# Tuning an antibody Fv against a DUF3828 protein

The surface this antibody covered had three parts: a helical stretch mixing tryptophans with polar and charged residues, a neighbouring patch of strands, and a loop near the N-terminus. It belonged to a DUF3828 domain-containing protein from Epsilonproteobacteria. All structures and effects on binding here were computed by a predictive model, not measured.

Target sequence: MTRFLKKKAWLFALLLTATLTTASETGSGPENRIENTILSYNRALIEAAKDPNFLKDFSDKSRFEPFAEEKVAQKLYIWIKSWHENNLYMDAELLEIEFEKVDITDKKAEVSTREIWKYRYFRHVDINRTTEAWPPAKIYYKVKYLLNFTDGNWKIESIKVLSEREEKL

Starting Fv: VH: EVQLVESGGGLVQPKGSLKLSCAASGFDFEVYFMNWVRQAPGKGLEWVARIFITIHGGVTYYADSVKDRFTISRDDSQSMLYLQMNNLKTEDTAMYYCVRNKYYYWGQGTSVTVSS VL: DIQMTQSPASLSASVGETVTITCRASGNIKGVLAWFQQKQGKSPQLLVYNANNLADGVPSRFSGSGSGTQYSLKINSLQPEDFGSYYCQHESPPSWTFGGGTKLEIK

Predicted structure:
């Protein structure tokens, strides 16, 4: 039971609130655009992870292509599909994200974050009823993102979780 | 068409070892949790082990009756599921089934007999 | 851990009769229950999932019902091909728990 949540491909995966506070939302500089790419990725993943209709609406990685390169977009799609094909969905919330470092060199960027998430897994018994699959937890991540600037957009090339700590609630 | 084909069963002595295989086809094997379920002669069904998805960390779970003796594993590139069984006991005698999560597709089973 | 108690252990009935098999959980399983049919010498096959949804290809004479801790499988108008064993099953991730089974014999 306890190992179930600690070693998952969760490394790619956790969640947004729709209204990230970032004061940087008003800026037009490359740092703000890179941060917004990461936030858009997280928001899309959150919405996909809890949506029982996601696989009806999307049959491939296309949902993630606006903010992720081909390999990352494919991994995100498979990650979601893998939960949903086993009748598991995630409802989670980004409690805090801190962009600790944003290094931009030409058309490449490296971003380090500290992230705090709250999440639970649930299943659908029918279209309108769900049950909790296991208790909610809080998780603390340190993450490194690599991004490339391609055709006017910053896209995520890789996501690496450097450390994680889970706290059961 | 979904197919699961178990193999590797046979007669083995107590405290011996045996490795079961399950060849999967007709579906995207890498996205499904996979299970082993066993049925002793004339008895009911008993869940043995589950392996999660490799991209989710590949976590494994076992029934208490087999914990620390059995190891479930998968090879997604070949669409294969495995069960390594060590320190076998006579109560491990059963038909062993490979079972996919969701819609519960079952293989035909492979028979394991543990006796001296 | 949730335990599943299935009854009866065996049942004999005639073609055309209606039978009911029951499964009781040791705690509230909130409809997370499946029914399987196993014919002699064959692998189990899914009949019902989430307590009351028929699997594809299952005849409408089969139905599942129940809530909380008490669940039933009903077979209307028994046919000769319905004999065999029946199992209920609950999934509480990461594991599965099966009932003890019901052997249905057709007279």
């Amino acid at each position: 039971m306890t190992r179930f949540l600690k070693k998952k491909a969760w490394l790619f995966a956790l969640l947004l609130t729709a209204t990230l506070t970032t004061a940087s939302e008003t800026g037009s500089g490359p740092e703000n655009r890179i941060e917004n790419t990461i936030l858009s990725y997280n928001r899309a993943l959150i919405e996909a992870a809890k949506d029982p209709n996601f696989l009806k609406d999307f049959s491939d990685k296309s949902r993630f292509e606006p903010f992720a390169e081909e390999k990352v977009a494919q991994k995100l799609y498979i990650w979601i599909k893998s939960w949903h094909e086993n009748n598991l969905y995630m409802d989670a919330e980004l409690l805090e994200i801190e962009f600790e470092k944003v290094d931009i060199t030409d058309k490449k960027a490296e971003v380090s974050t500290r992230e705090i998430w709250k999440y639970r897994y649930f299943r659908h018994v029918d279209i309108n009823r769900t049950t909790e699959a296991w208790p909610p937890a809080k998780i603390y991540y340190k993450v490194k993102y690599l991004l490339n600037f391609t055709d006017g957009n910053w896209k995520i090339e890789s996501i690496k979780v450097l450390s994680e700590r889970e706290e059961k609630l | 068409e979904v197919q699961l084909v178990e193999s590797g069963g046979g007669l083995v002595q107590p405290k011996g070892s045996l490795k079961l295989s399950c060849a999967a086809s007709g579906f995207d094997f890498e996205v499904y949790f996979m299970n082993w379920v066993r049925q002793a002669p004339g008895k009911g069904l008993e869940w043995v082990a589950r392996i999660f998805i490799t991209i989710h960390g590949g976590v494994t779970y076992y029934a208490d009756s087999v914990k620390d003796r059995f190891t479930i594993s998968r090879d997604d590139s070949q669409s294969m599921l495995y069960l390594q069984m060590n320190n076998l006991k006579t109560e491990d005698t059963a038909m062993y089934y490979c079972v996919r999560n969701k819609y519960y597709y079952w293989g035909q089973g492979t028979s394991v007999t543990v006796s001296s | 851990d949730i335990q599943m108690t299935q009854s009866p252990a065996s049942l004999s009935a005639s073609v055309g009769e209606t039978v009911t098999i029951t499964c009781r959980a040791s705690g509230n399983i909130k409809g997370v229950l499946a029914w399987f049919q196993q014919k002699q010498g064959k692998s189990p096959q899914l009949l019902v999932y989430n307590a009351n949804n028929l699997a594809d290809g299952v005849p409408s004479r089969f139905s599942g019902s129940g809530s909380g801790t008490q669940y039933s499988l009903k077979i209307n108008s028994l046919q000769p091909e319905d004999f065999g064993s029946y199992y209920c099953q609950h999934e509480s991730p990461p594991s599965w728990t099966f009932g003890g089974g019901t052997k249905l014999e057709i007279k």

H: and L: mark the binder's heavy and light chains, and residues without a prefix are the target's. Numbering runs sequentially along each chain rather than following an antibody scheme. Each variant was built on the best design so far, called the reference.

## 1. H:F33Y/L:V32A

H:F33 in CDR-H1 lay against W83, N86 and L88, with its backbone hydrogen-bonded to N86. L:V32 in CDR-L1 touched R123. For predicted binding, the pair was very harmful and was dropped. The model could not place the variant reliably. An added hydroxyl may have crowded the helix, or alanine may have left R123 unsupported.

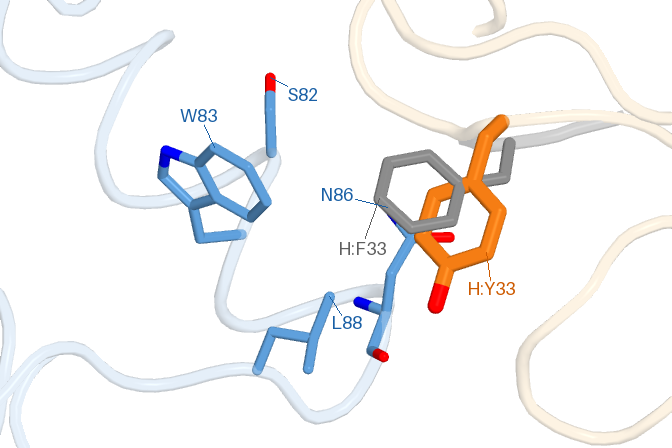
H:F33Y laid onto the reference pose, with the old side chain gray, the new one orange, and target residues S82, W83, N86 and L88 blue. In every panel, a dashed line is a polar contact in that particular model; the text follows the consensus of the predictions, so the two can differ.

## 2. H:G57K/L:N50H/L:N53D

H:G57 in CDR-H2 grazed K8 and A9. In CDR-L2, L:N50 contacted V125 and hydrogen-bonded to its backbone, while L:N53 only brushed it. Basically, the mutations pushed predicted binding far downward, and the reference stayed. No dependable complex emerged. Losing the asparagine's bond and putting a lysine near K8 were both plausible causes.

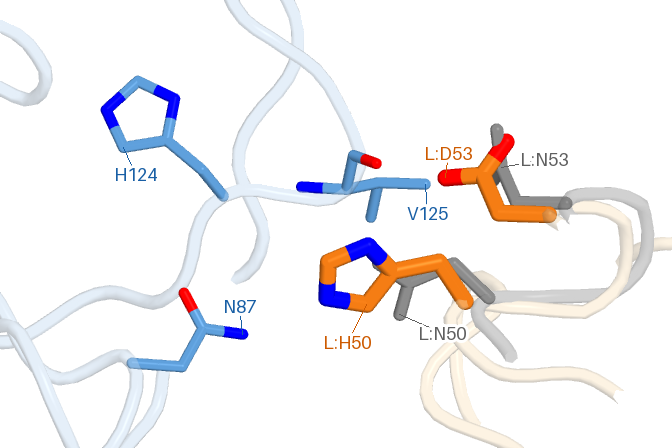
L:N50H and L:N53D with N87, H124 and V125.

## 3. H:D28S/H:H56Y

H:D28 in CDR-H1 formed a salt bridge with K81. H:H56 in CDR-H2 nestled against W79, S82 and W83, hydrogen-bonding to W83 and the backbones of A9 and W79. Judged against the reference, the pair conferred greatly diminished predicted binding and was discarded. With the docking uncertain, removal of the charge could not be separated from enlargement of the ring.

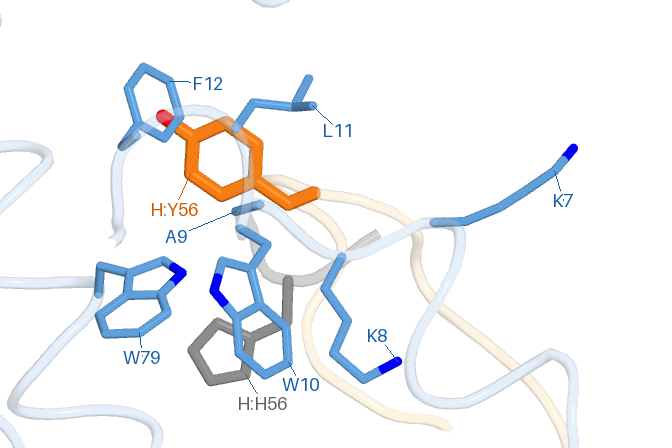
H:H56Y laid onto the reference pose, with K7, K8, A9, W10, L11, F12 and W79.

## 4. H:H56F/H:K102G

H:H56 sat by the helix's tryptophans, and H:K102 in CDR-H3 made a salt bridge with E85. Bearing these substitutions, the binder was predicted to bind far less strongly, so neither was kept. Its position on the target was unresolved. Phenylalanine may have fitted poorly, while glycine would remove the side chain facing E85 and could loosen the loop.

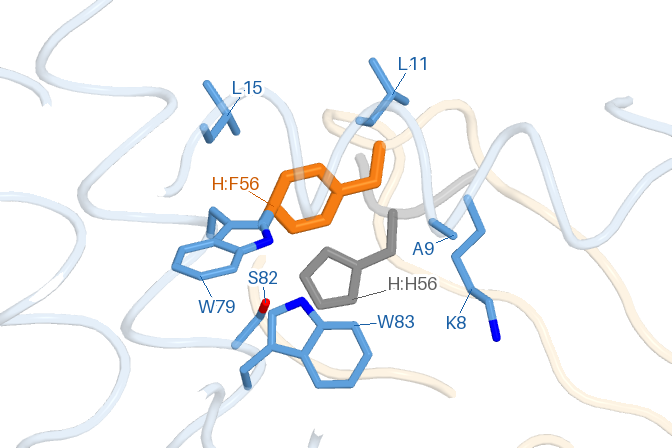
H:H56F with K8, A9, L11, L15, W79, S82 and W83.

## 5. H:F33I/H:I55F/L:P93G

H:F33 covered W83, N86 and L88, H:I55 in CDR-H2 leaned on K75 and W79, and L:P93 in CDR-L3 met R123 and W134. For modelled binding, the combination was severely harmful and was rejected. It gave no trustworthy geometry. Reshaping several nonpolar contacts at once probably spoiled the fit, though no single mutation could be blamed.

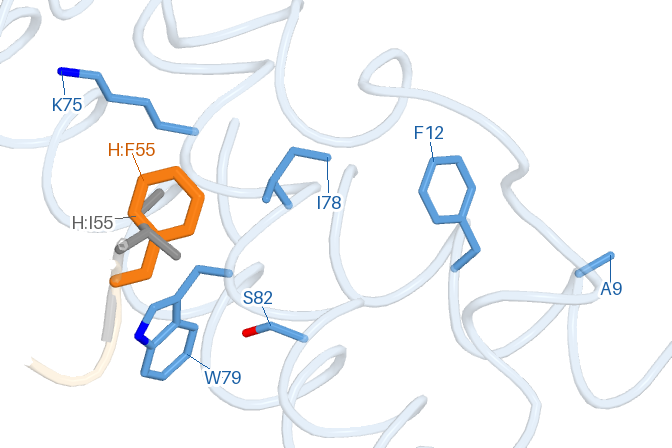
H:I55F with A9, F12, K75, I78, W79 and S82.

## 6. L:P93L

L:P93 rested against R123 and W134 on the strand patch. Basically, leucine pushed predicted binding upward, and this variant became the reference. L:L93 kept the W134 contact and exchanged R123 for L88. The longer side chain likely spanned the hydrophobic surface between L88 and W134 better than proline's compact ring.

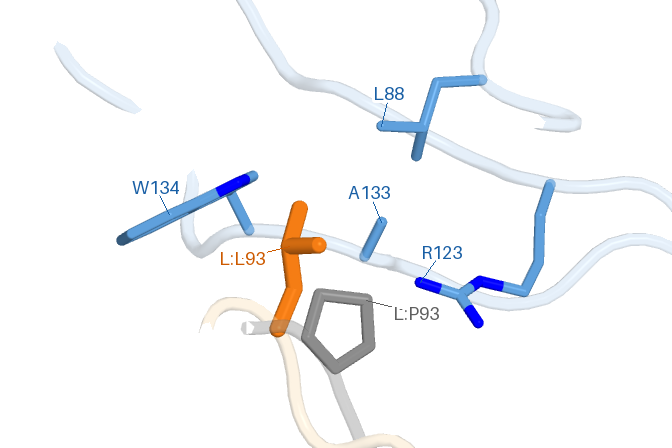
L:P93L with L88, R123, A133 and W134.

## 7. H:H56L

In the new reference, H:H56 lay against W79, S82 and W83, hydrogen-bonding to the latter two and to the W79 backbone. Judged against that design, leucine conferred much weaker predicted binding and was not adopted. The model found no convincing placement. Leucine's side chain cannot hydrogen-bond, and in these surroundings its nonpolar contact apparently did not compensate.

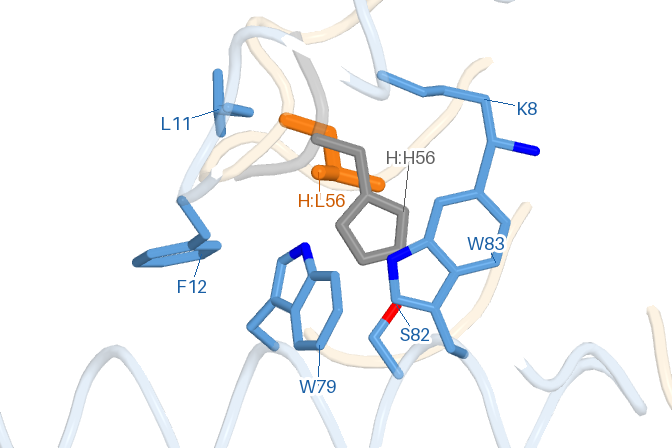
H:H56L with K8, L11, F12, W79, S82 and W83.

## 8. L:K30Y/L:P94V

L:K30 in CDR-L1 touched T131, whereas L:P94 in CDR-L3 had no consistent partner. With these substitutions, the binder was expected to bind less strongly, and the reference stood. L:Y30 still met T131 and L:V94 found no lasting contact, but L:N50 lost its hydrogen bond to the V125 backbone. That indirect loss may explain the decline, perhaps through a shift in the light-chain loops.

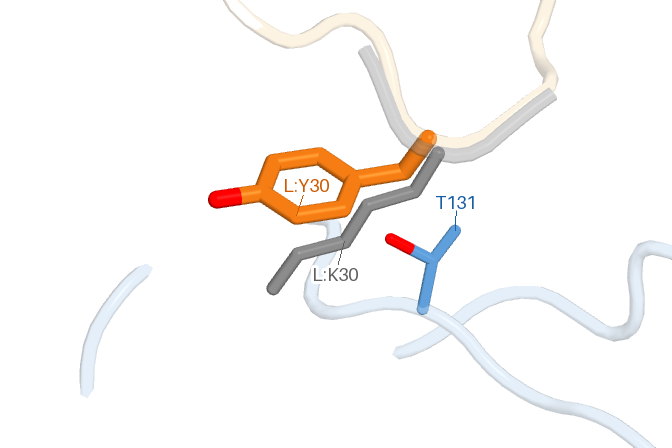
L:K30Y with T131.

## 9. H:Y32F

H:Y32 in CDR-H1 lay along E85 and hydrogen-bonded to it. For predicted binding, removing its hydroxyl was essentially inconsequential, and the reference kept tyrosine. H:F32 lost the bond but stayed against E85, suggesting that the ring supplied the useful contact. A hydrogen bond can contribute little when water is able to replace it.

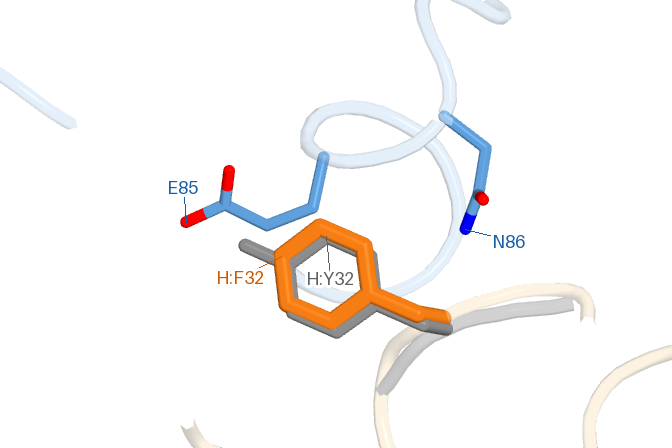
H:Y32F with E85 and N86.

## 10. L:N53K

L:N53 made only glancing contact with V125. Basically, lysine moved predicted binding almost nowhere and was not carried forward. L:K53 skimmed V125 and D126 without forming a salt bridge. Merely bringing opposite charges near each other seemed insufficient.

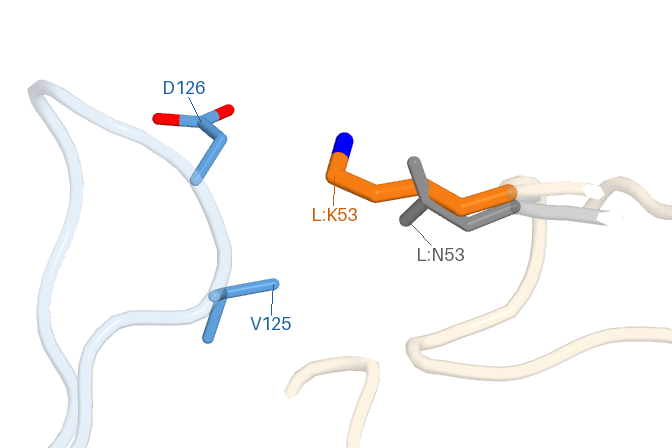
L:N53K with V125 and D126.

## 11. H:H56L/L:N53K

H:H56 held its hydrogen bonds to the helix, while L:N53 sat at the edge of V125. Compared with the reference, the pair conferred sharply diminished predicted binding and was set aside. No reliable complex was obtained. Since both mutations had been tried alone on this reference, the loss most likely came from H:H56L.

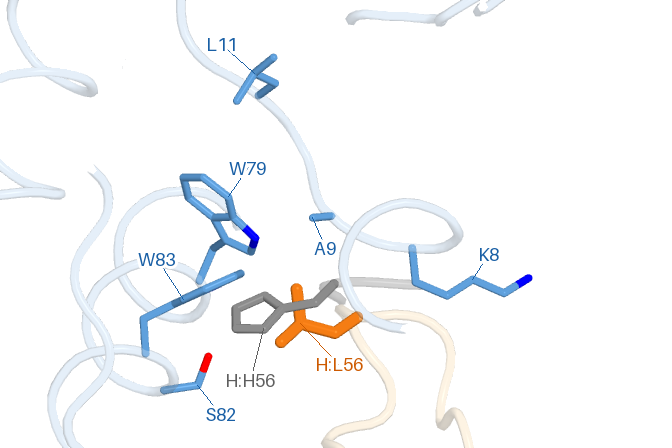
H:H56L with K8, A9, L11, W79, S82 and W83.

## 12. H:F33W/L:V32K

H:F33 occupied the patch formed by W83, N86 and L88, and L:V32 adjoined R123. Bearing both substitutions, the binder was modelled as binding far less strongly, leaving the reference unchanged. Its orientation was uncertain. Tryptophan may have been too large for the patch, and lysine may have been repelled by R123.

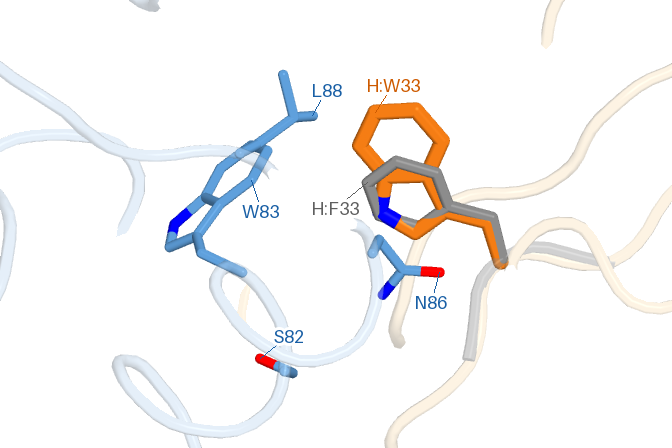
H:F33W laid onto the reference pose, with S82, W83, N86 and L88.

## 13. H:G57T/L:V32H/L:L93Y

H:G57 had no persistent contact in this reference, L:V32 met R123, and L:L93 spanned L88 and W134. For predicted binding, the trio was very harmful and was dropped. There was no credible arrangement to inspect. Every mutation added bulk, so crowding was possible, as was strain in CDR-H2 from replacing a glycine.

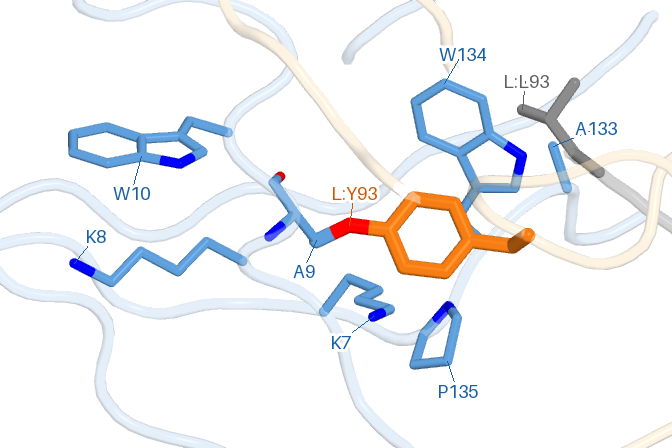
L:L93Y with K7, K8, A9, W10, A133, W134 and P135.

## 14. L:E91L

L:E91 in CDR-L3 lay against R123 and formed a salt bridge with it. Basically, leucine drove predicted binding steeply downward, so glutamate stayed. L:L91 still touched R123, but the salt bridge was gone. As a lone mutation, this was good evidence that the model valued the charge pairing beyond simple contact with the arginine.

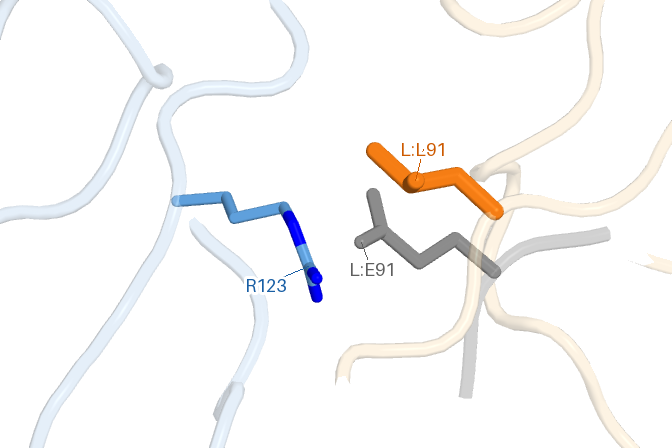
L:E91L with R123.

## 15. H:K102N/L:L93M

H:K102 paired with the charge of E85, and L:L93 contacted L88 and W134. Judged against the reference, these mutations conferred improved predicted binding, and both were carried forward.

H:N102 stayed against E85, replacing the salt bridge with a hydrogen bond to its backbone, while L:M93 kept leucine's partners. Elsewhere, H:N101 gained a hydrogen bond to N86 and H:H56 lost its bond to S82. The shorter asparagine may have let CDR-H3 settle against the end of the helix, although flexible methionine could also have helped.

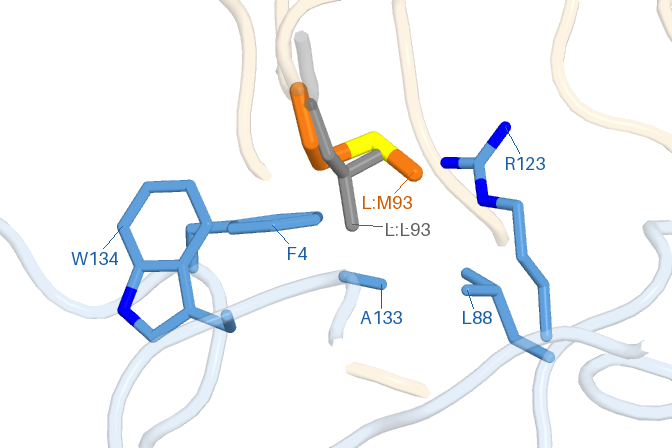
L:L93M with F4, L88, R123, A133 and W134.

## 16. H:I53A/H:H56L

H:I53 in CDR-H2 pressed against S82. H:H56 now contacted K7, W79, S82 and W83, with hydrogen bonds to W83 and the W79 backbone. Bearing this pair, the binder was predicted to bind more strongly and became the reference.

H:L56 lay against W79, S82 and W83 without those bonds, H:A53 scarcely reached S82, and H:F52 gained contact with W83. The same leucine had been very damaging in variants 7 and 11, so context mattered. Trimming H:I53 may have made room for a more nonpolar fit. However, the reference had also acquired H:K102N/L:L93M, so the reversal could not be assigned to alanine alone.

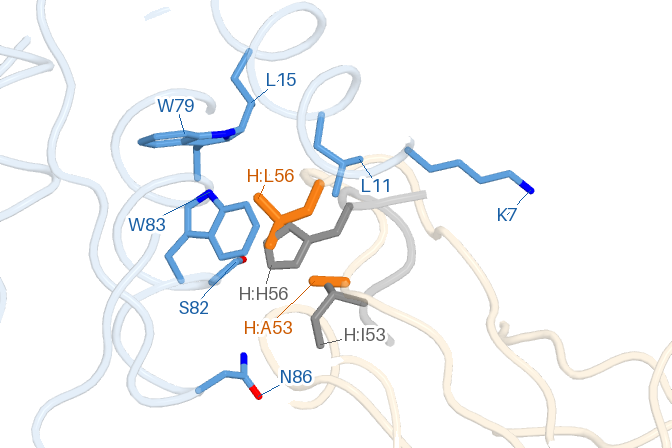
H:I53A and H:H56L with K7, L11, L15, W79, S82, W83 and N86.

## 17. H:Y32F/H:F52Y/L:P94I

H:Y32 touched and hydrogen-bonded to E85, H:F52 in CDR-H2 met K8, W83 and W134, and L:P94 lacked a regular partner. For predicted binding, the combination was beneficial, and all three mutations were kept.

H:F32 remained against E85, H:Y52 retained only W83, and L:I94 reached W134. New hydrogen bonds joined L:N53 to the V125 backbone and the L:S92 backbone to R123, while L:M93 gained W83. Since H:Y32F had been neutral on an earlier reference, the other mutations were likelier contributors, perhaps by seating the light chain more closely. Neither was tested alone.

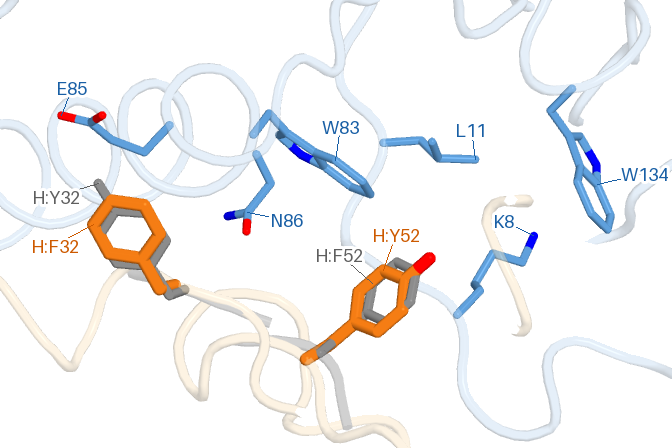
H:Y32F and H:F52Y with K8, L11, W83, E85, N86 and W134.

## The resulting design

Variant 17 was the best overall, with predicted binding far better than the starting design's. It carried H:Y32F/H:F52Y/H:I53A/H:H56L/H:K102N and L:P93M/L:P94I.

Final Fv: VH: EVQLVESGGGLVQPKGSLKLSCAASGFDFEVFFMNWVRQAPGKGLEWVARIYATILGGVTYYADSVKDRFTISRDDSQSMLYLQMNNLKTEDTAMYYCVRNNYYYWGQGTSVTVSS VL: DIQMTQSPASLSASVGETVTITCRASGNIKGVLAWFQQKQGKSPQLLVYNANNLADGVPSRFSGSGSGTQYSLKINSLQPEDFGSYYCQHESMISWTFGGGTKLEIK

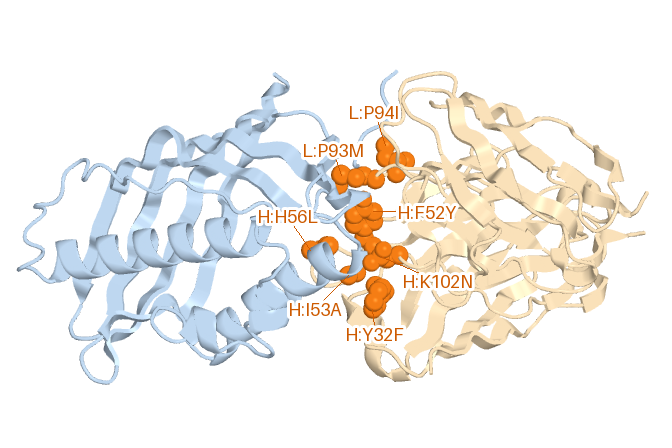
The whole final complex, with the target pale blue, the binder pale orange, and side chains that differ from the start as orange spheres.

## What this target wants from a binder

Along the helix, the predictions favored nonpolar side chains over W79 and W83, supplied by H:F33, H:I55, H:L56 and the ring of H:Y52. Leucine at H:56 was favored only in designs that also carried H:A53, H:N102 and L:M93, so those residues are best transferred together. Around this core, the preferred design had acidic H:D28 facing K81, an aromatic ring at H:32 against E85, and the short amides H:N101 and H:N102 bonding to N86 and the E85 backbone.

On the strands, the clearest preferences were a negative charge at L:91 for R123 and a flexible hydrophobic residue, leucine or methionine, at L:93 for L88 and W134. L:I94 extended the coverage of W134, and asparagines at L:50 and L:53 held the V125 backbone.

The predictions argued most directly against making L:E91 nonpolar or introducing H:H56L on its own. Aromatic replacements for H:H56 and all replacements for H:F33, H:G57 or L:V32 also fared badly, but always alongside other mutations, so those warnings are less certain.